# Refining an antibody Fv against a Streptomyces isochorismatase

The target is a Streptomyces protein annotated as an isochorismatase, possibly just one domain of it.

Target sequence: MALTRRLIREDVARALGEDPDEPGDAWEFGDEENLLDLGLDSVRLMSLIARWRREHDVEVSFADLAERPSVAAWAALLVEAPS

The binder is an antibody Fv, made of heavy and light variable domains.

Starting design: VH: EVQLVESGGGLIQPGGSLRLSCVVSGFTISESSLSWIRQAPGKGLEWVSVILTGGVTDYADSVKGRFTISRDSSQNTLYLQMNSLRAEDTAVYYCARFPKGADAWGQGTLVTVSS VL: DIQMTQSPSPLSASVGDRVTITCQASQDVAKFVNWYQQKPGKAPKLLIHDATSLQAGVPSRFSGSGSGTDFTFTISSLQPEDIATYYCQQDYNVPFTFGGGTKVEIK

Modelled complex:
Amino acid sequence: MALTRRLIREDVARALGEDPDEPGDAWEFGDEENLLDLGLDSVRLMSLIARWRREHDVEVSFADLAERPSVAAWAALLVEAPS
Amino acid sequence: EVQLVESGGGLIQPGGSLRLSCVVSGFTISESSLSWIRQAPGKGLEWVSVILTGGVTDYADSVKGRFTISRDSSQNTLYLQMNSLRAEDTAVYYCARFPKGADAWGQGTLVTVSS
Amino acid sequence: DIQMTQSPSPLSASVGDRVTITCQASQDVAKFVNWYQQKPGKAPKLLIHDATSLQAGVPSRFSGSGSGTDFTFTISSLQPEDIATYYCQQDYNVPFTFGGGTKVEIK
Repeated sequence: MALTRRLIREDVARALGEDPDEPGDAWEFGDEENLLDLGLDSVRLMSLIARWRREHDVEVSFADLAERPSVAAWAALLVEAPS
Repeated sequence: EVQLVESGGGLIQPGGSLRLSCVVSGFTISESSLSWIRQAPGKGLEWVSVILTGGVTDYADSVKGRFTISRDSSQNTLYLQMNSLRAEDTAVYYCARFPKGADAWGQGTLVTVSS
Repeated sequence: DIQMTQSPSPLSASVGDRVTITCQASQDVAKFVNWYQQKPGKAPKLLIHDATSLQAGVPSRFSGSGSGTDFTFTISSLQPEDIATYYCQQDYNVPFTFGGGTKVEIK
């Protein structure tokens, strides 16, 4: 299944300890917010890298994600990048 | 022009403490991820620590609990506080800017830990 | 931690020779290997990122290839100014581990 901005946001929410499938329990964060400020640490970043490679065949490094750590930037890097 | 300049190295006895500084120019320190990388005399490069743009930090296992990376955005300066120093911490310490490899490096500052 | 094993070290070659340095990762790191040049008494310089992408201003005689666990750095025609130690490094995961280095010397 192809990675999407929505899936990125959902995986990030779960990594932050939220349940994106429960609207009343969802932590609402903006796509431009710095995810490291929201508590996303290196262990969770590495888990996302491994998950996205395994489930979506996406290759991304820790260094790449740490450069601009937001849902919008990650979507642009991984999903919406023009060729 | 991007520049990084390390300082604060010197001779210290085992068990001592030292604080390294890295003054950056040509970019805002809080907008980049930065690392300390060290090189023991005659040896290879070893990554020591990173501070990410959001302020989250991580460390090599060999320094965890003894070293603290931090920054002061008002002075555009990165720091490495080194406590409980050991002989194996003897190295030239570089600060470097990421992403996509370390594309900017300082010239390094020498730390010697010896009795 | 991901180990990066570099070979050969050291390496002696003549001006004009093709020089090949290899780097093997202990785990699959996709394409996320960088190559650095370090001259005596100087800070390292990034030459190649993401296995194959040449940094701006780096001569075209330098190239890189590989993915997964096996990576190669090549100098197509060794020049006297290429005397240096070369390091591979992975930045796929923390810690960002370096290879042990390959000192290139002119015969």

The site combines hydrophobic helix residues (Leu36, Met46, Ile49, Phe62, Ala63, Ala66) with charged ones (Arg53, Asp64, Glu67) and a loop running from Glu59 to Ser61. Binder residues carry H: for heavy or L: for light, and target residues have no prefix. Numbering is sequential along each chain, not by an antibody scheme.

All structures and outcomes here are computed rather than measured, so they may be mistaken. Each candidate is built on the best design so far and compared with it.

## 1. What do H:p.Leu52Ile, H:p.Thr53Tyr and L:p.Tyr92Phe do together?

Result: The candidate ranks worse. In CDR-H2, H:Leu52 originally rests on Leu36, Phe62 and Ala66, while H:Thr53 only grazes the target. In CDR-L3, L:Tyr92 packs against Ile49 and Val60 and shares a backbone hydrogen bond with Phe62. The candidate cannot be placed reliably, and no single substitution can be blamed.

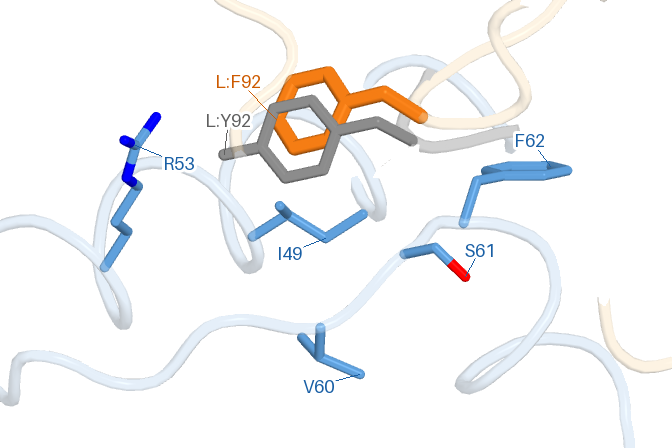
L:p.Tyr92Phe near Ile49, Val60 and Phe62, with the old side chain gray, the new one orange and target residues blue. In every panel, a dashed line is a polar contact in that particular model; the text follows the consensus of the predictions, so the two can differ.

## 2. How does H:p.Leu52Arg fare with H:p.Pro99Leu?

Result: This is a large predicted loss. H:Pro99, in CDR-H3, starts with only faint contact to Ala63 and Glu67. H:Arg52 would bring a charge to the hydrophobic patch around Phe62, a plausible cost, but the pose is uncertain and the substitutions are not separated.

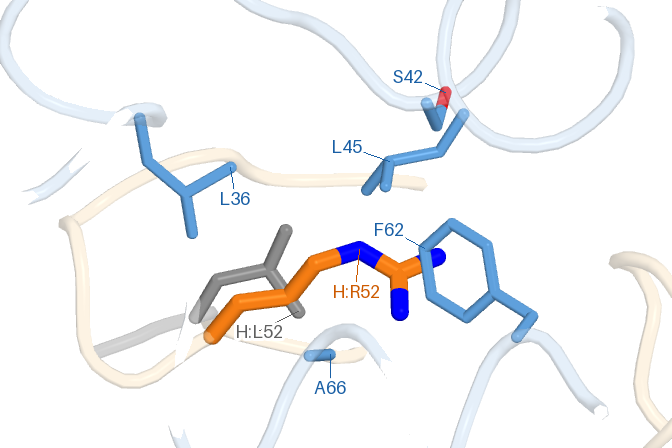
H:p.Leu52Arg laid onto the earlier pose, near Leu36, Phe62 and Ala66.

## 3. What follows from H:p.Thr53Tyr, H:p.Gly54Ile and L:p.Asp91Val?

Result: The calculation disfavors the trio. The small CDR-H2 residues originally skim Asn34 and Leu36, while L:Asp91 in CDR-L3 lies against Ala63. Added bulk may crowd the heavy-chain loop, though no dependable pose shows this.

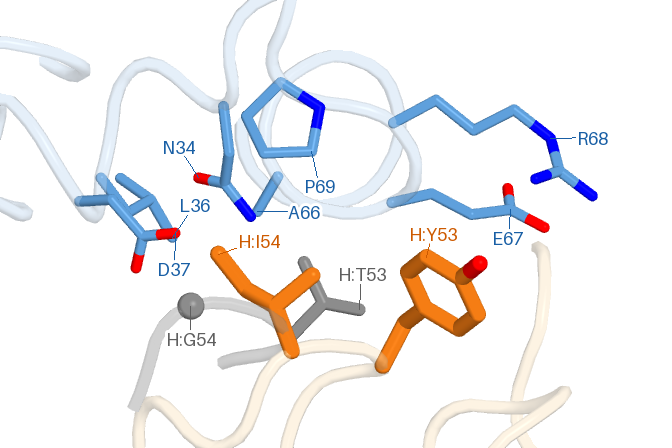
H:p.Thr53Tyr and H:p.Gly54Ile near Asn34, Leu36 and Glu67.

## 4. What does H:p.Gly54His do alone?

Result: It is expected to hurt. H:Gly54 sits at the fringe of Asn34, Leu36 and Asp37, and the histidine's placement is uncertain. Both replacements tried here add a side chain, so this spot may need glycine's smallness or backbone freedom.

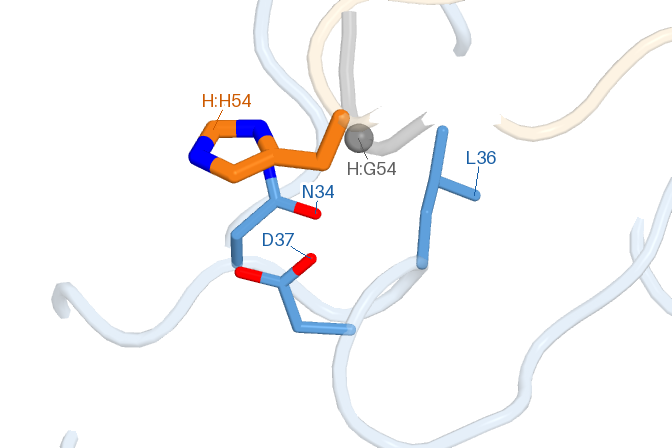
H:p.Gly54His beside Asn34, Leu36 and Asp37.

## 5. How does L:p.Tyr92Thr compare?

Result: Threonine ranks worse, with no trustworthy pose. Its short, branched side chain probably cannot cover Ile49 and Val60 as the tyrosine ring does.

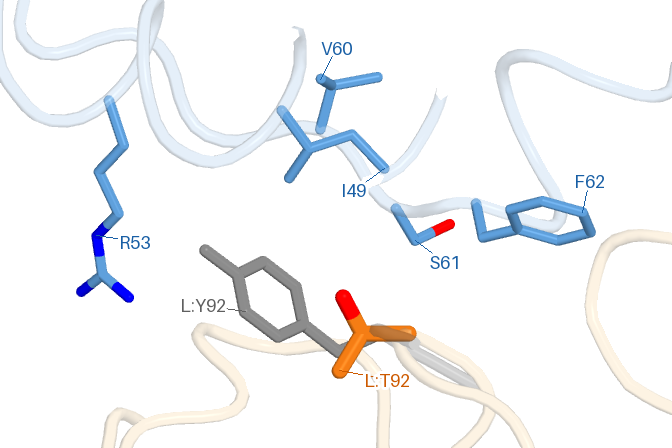
L:p.Tyr92Thr laid onto the earlier pose, near Ile49, Val60 and Phe62.

## 6. What about L:p.Tyr92Trp?

Result: Tryptophan brings a predicted loss, and its contacts are unresolved. It keeps an aromatic surface for Ile49 and Val60 but is wider, suggesting that shape matters beyond simply having a ring.

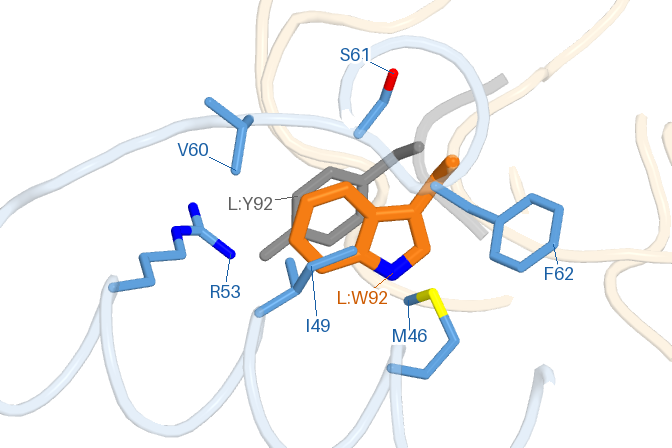
L:p.Tyr92Trp near Met46, Ile49, Val60 and Phe62.

## 7. And L:p.Tyr92Asn?

Result: Asparagine is disfavored and leaves the pose in doubt. A small polar amide is a poor match for hydrophobic Ile49 and Val60. Any of these replacements could in principle keep the backbone bond to Phe62, so tyrosine's advantage probably lies in its side-chain fit.

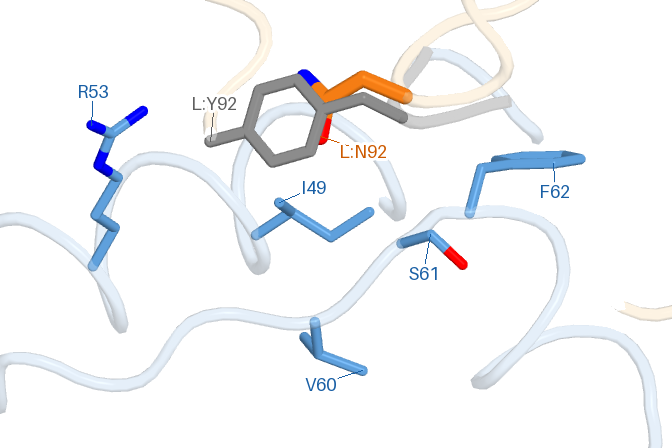
L:p.Tyr92Asn near Ile49, Val60 and Phe62.

## 8. What happens with H:p.Leu52Phe?

Result: The substitution is a predicted gain and is carried forward. The ring keeps leucine's contacts with Phe62 and Ala66 but not Leu36. Elsewhere, H:Ser33 gains a hydrogen bond to Glu67 and L:Tyr92 reaches Met46, while H:Asp58 loses its bond to Ser42 and L:Val94 leaves Met46. A broad, flat side chain may seat the Fv better on this hydrophobic patch.

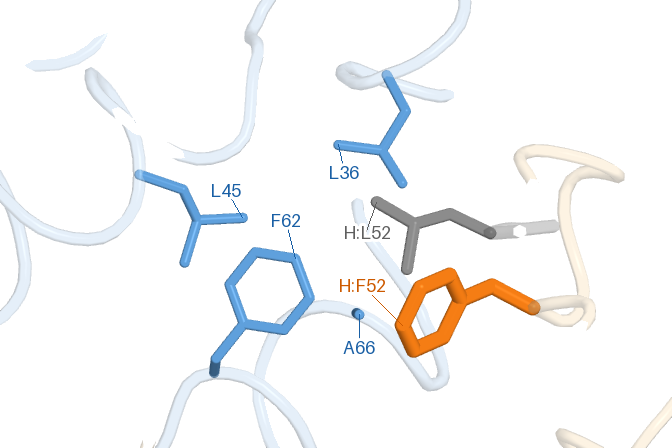
H:p.Leu52Phe near Leu36, Phe62 and Ala66.

## 9. What is the effect of L:p.Phe96Tyr?

Result: It ranks worse. L:Phe96, in CDR-L3, packs against Phe62 and Ala63, whereas tyrosine merely brushes Ala63. H:Phe52 picks up Ala63, but the H:Ser33 bond to Glu67 disappears. In this setting, the added hydroxyl seems to disturb the fit.

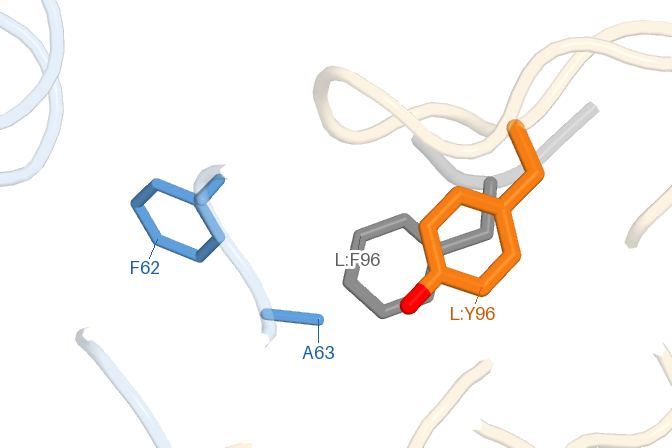
L:p.Phe96Tyr beside Phe62 and Ala63.

## 10. How do H:p.Ser33Val and L:p.Asn93Gln fare?

Result: The pair is expected to hurt. In CDR-H1, valine trades serine's hydrogen bond to Glu67 for packing on Ala66 and Glu67. L:Gln93 touches Met46 as asparagine does. The contacts given up in candidate 8 return, while L:Tyr92 leaves Met46 and Ser61. Losing the hydroxyl beside a carboxylate is a plausible cause, though it is not isolated.

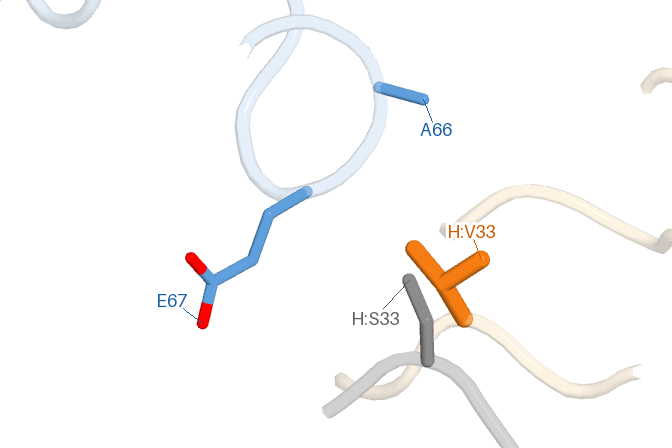
H:p.Ser33Val beside Ala66 and Glu67.

## 11. What comes of H:p.Pro99Gly with H:p.Ala102Asp?

Result: The calculation favors the pair, and both are kept. H:Pro99 by now packs against Glu67, and glycine gives that up. H:102 has no lasting target contact before or after. Contacts do not explain the gain, which may reflect a change in CDR-H3 shape or flexibility.

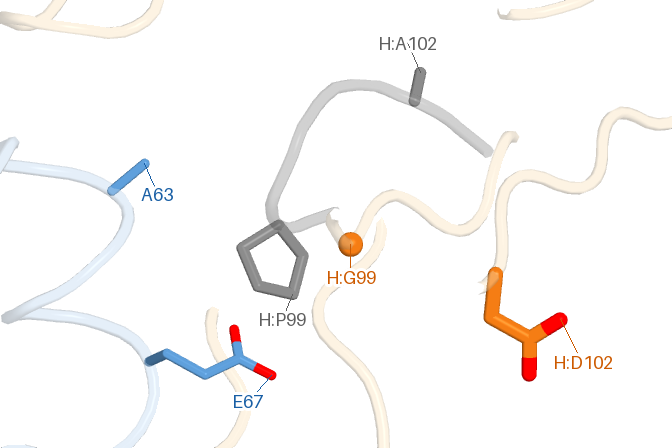
H:p.Pro99Gly and H:p.Ala102Asp, shown with Ala63 and Glu67.

## 12. What do H:p.Thr28Ile, H:p.Phe98Leu and L:p.Phe96Tyr do together?

Result: The candidate ranks better, and all three stay. Neither H:28 in CDR-H1 nor H:98 in CDR-H3 holds a target contact, before or after. Unlike in candidate 9, L:Tyr96 preserves the packing on Phe62 and Ala63. H:Phe52 regains Leu36, although L:Asp50 moves near the like-charged Asp64. The altered CDR-H3 may accommodate the tyrosine, but credit belongs to the set.

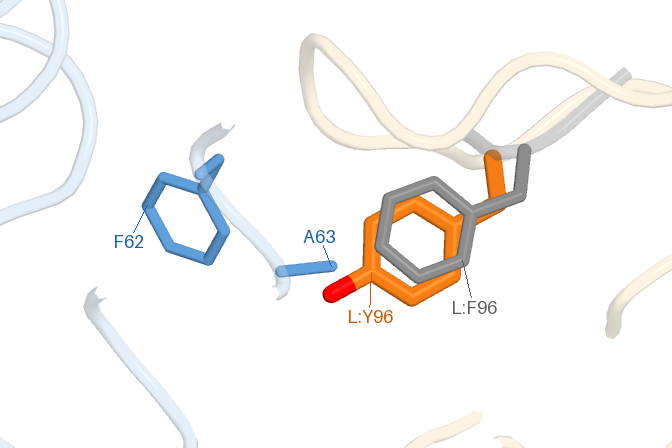
L:p.Phe96Tyr beside Phe62 and Ala63.

## 13. How does L:p.Asp91Glu compare?

Result: The predicted loss is large. Glutamate keeps both the packing and the backbone hydrogen bond that aspartate now makes with Ala63, and only the L:Tyr92 contact with Ser61 goes. That hardly explains so large an effect, though the longer side chain may strain CDR-L3.

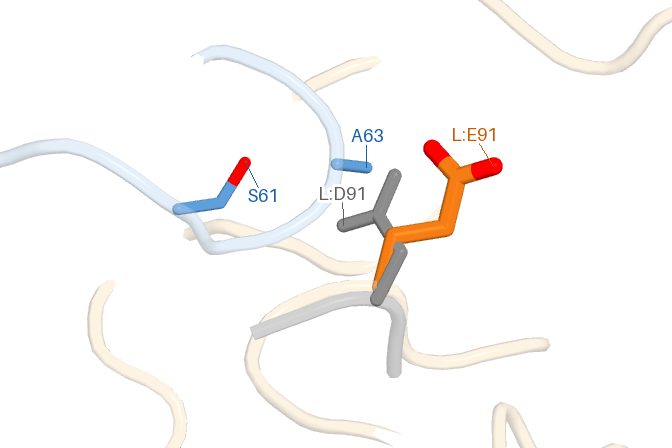
L:p.Asp91Glu near Ser61 and Ala63.

## 14. What does L:p.Lys31Arg do?

Result: The ranking is essentially unchanged, so lysine stays. In CDR-L1, lysine hardly reaches Glu59, while arginine forms a salt bridge with it. Such a bridge may earn little when water already satisfies both charges.

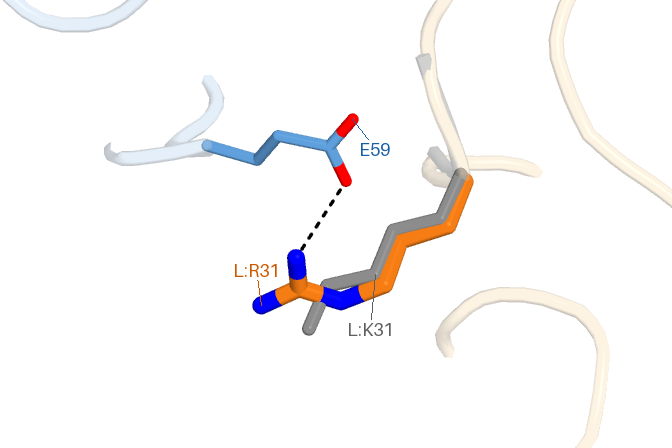
L:p.Lys31Arg beside Glu59.

## 15. What follows from H:p.Val56Ile, L:p.Asp91Ile and L:p.Tyr92His?

Result: Together they rank far worse. H:Ile56, in CDR-H2, keeps Leu36 and adds Phe62. L:Ile91 loses both the packing and the backbone bond with Ala63, which L:Tyr96 also leaves. L:His92 retains Ile49 and the Phe62 bond and adds a hydrogen bond to the Val60 backbone, but drops Met46 and Ser61. A loosened CDR-L3 is a likely cause, although the substitutions cannot be judged individually.

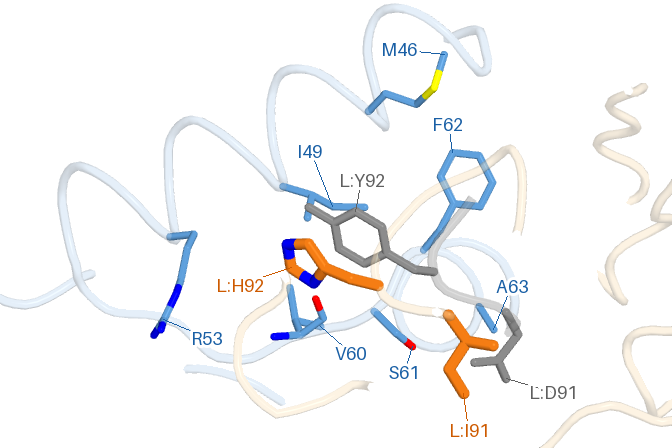
L:p.Tyr92His and L:p.Asp91Ile near Met46, Ile49, Val60, Phe62 and Ala63.

## 16. What is the effect of H:p.Gly99Leu?

Result: It is expected to help and is adopted. Where glycine makes no lasting contact, leucine packs against Glu67, perhaps covering its hydrocarbon stem. H:Ser33 adds a backbone hydrogen bond to the same glutamate, while L:Tyr92 leaves Ser61. Leucine also appears in candidate 2, where H:Arg52 or the earlier loop context may mask its value.

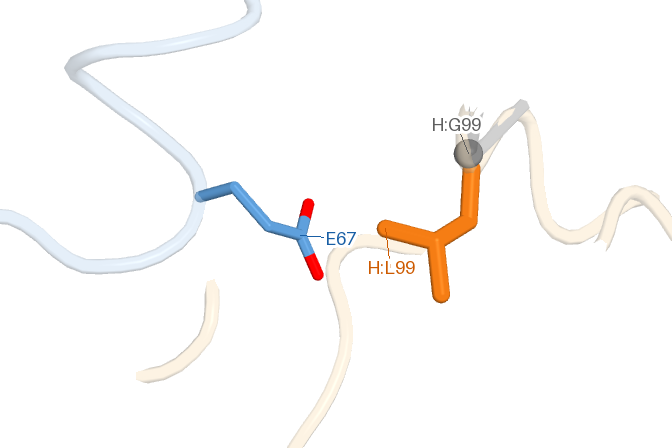
H:p.Gly99Leu beside Glu67.

## 17. How does H:p.Ser33Arg fare?

Result: The calculation strongly disfavors it. Arginine replaces serine's hydrogen bonds to Glu67 with a salt bridge, and H:Thr53 bonds to the Glu67 backbone. However, H:Leu99 loses Glu67 and H:Phe52 loses Leu36. The long side chain probably displaces its neighbors. Given the valine result too, this position seems to suit a small hydrogen-bond donor.

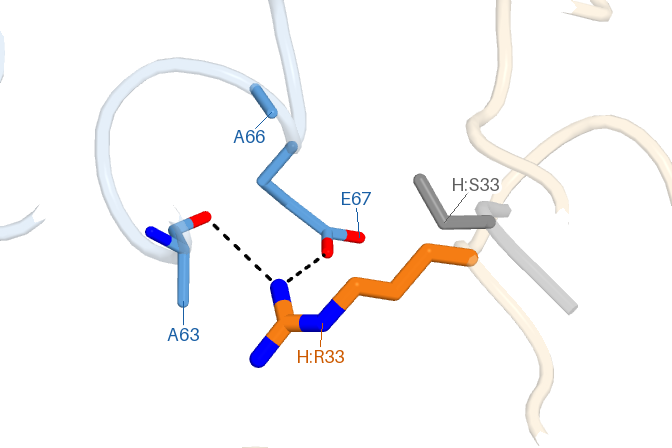
H:p.Ser33Arg near Ala63, Ala66 and Glu67.

## 18. What comes of H:p.Glu31Arg, H:p.Phe52Leu and L:p.Asn93Gln?

Result: A large predicted loss follows, with no reliable pose. Beforehand, H:Glu31 in CDR-H1 only skims Glu67, H:Phe52 covers Leu36, Phe62 and Ala66, and L:Asn93 touches Met46. Removing the ring reverses candidate 8 and may contribute, but the other substitutions could too.

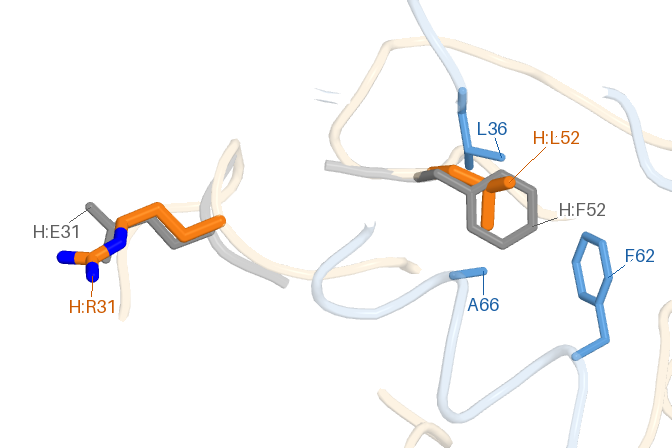
H:p.Phe52Leu and H:p.Glu31Arg laid onto the earlier pose, with Leu36, Phe62 and Ala66.

## What does this target want from a binder?

Candidate 16 is the best overall, ranking far better than the start with a confidently modelled interface. It carries H:p.Thr28Ile, H:p.Leu52Phe, H:p.Phe98Leu, H:p.Pro99Leu, H:p.Ala102Asp and L:p.Phe96Tyr.

Final design: VH: EVQLVESGGGLIQPGGSLRLSCVVSGFIISESSLSWIRQAPGKGLEWVSVIFTGGVTDYADSVKGRFTISRDSSQNTLYLQMNSLRAEDTAVYYCARLLKGDDAWGQGTLVTVSS VL: DIQMTQSPSPLSASVGDRVTITCQASQDVAKFVNWYQQKPGKAPKLLIHDATSLQAGVPSRFSGSGSGTDFTFTISSLQPEDIATYYCQQDYNVPYTFGGGTKVEIK

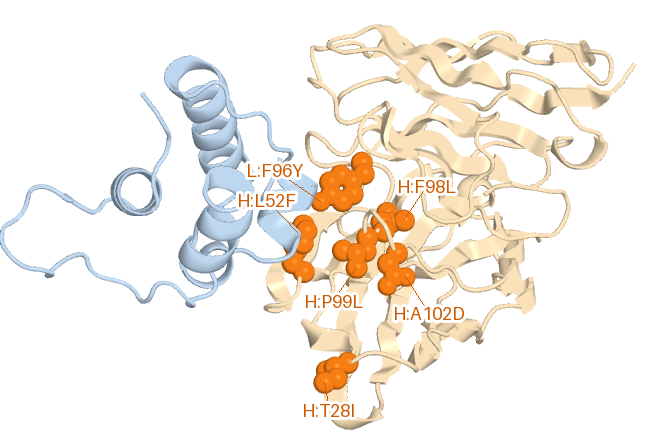
The final complex, with the target pale blue, the binder pale orange and side chains that differ from the start as orange spheres.

The predictions favor a hydrophobic core around Phe62. H:Phe52 covers it along with Leu36 and Ala66, supported by H:Val56, L:Val94 and an aromatic L:96, where tyrosine's value depends on context. In CDR-L3, they favor short L:Asp91 against Ala63 and the L:Tyr92 ring against Met46 and Ile49, each anchored by a backbone hydrogen bond. Glu67 is best served by small, polar H:Ser33 and nonpolar H:Leu99.

Around this core, L:Phe32 covers Glu59 to Ser61, and salt bridges join H:Lys100 to Asp64 and L:Asp28 to Arg53, though none of these is tested by substitution.

The calculations argue against adding bulk at H:33 or H:54, lengthening L:Asp91 or replacing L:Tyr92. Neither added salt bridge improves the ranking, so a close fit appears to count for more here than extra charge pairs.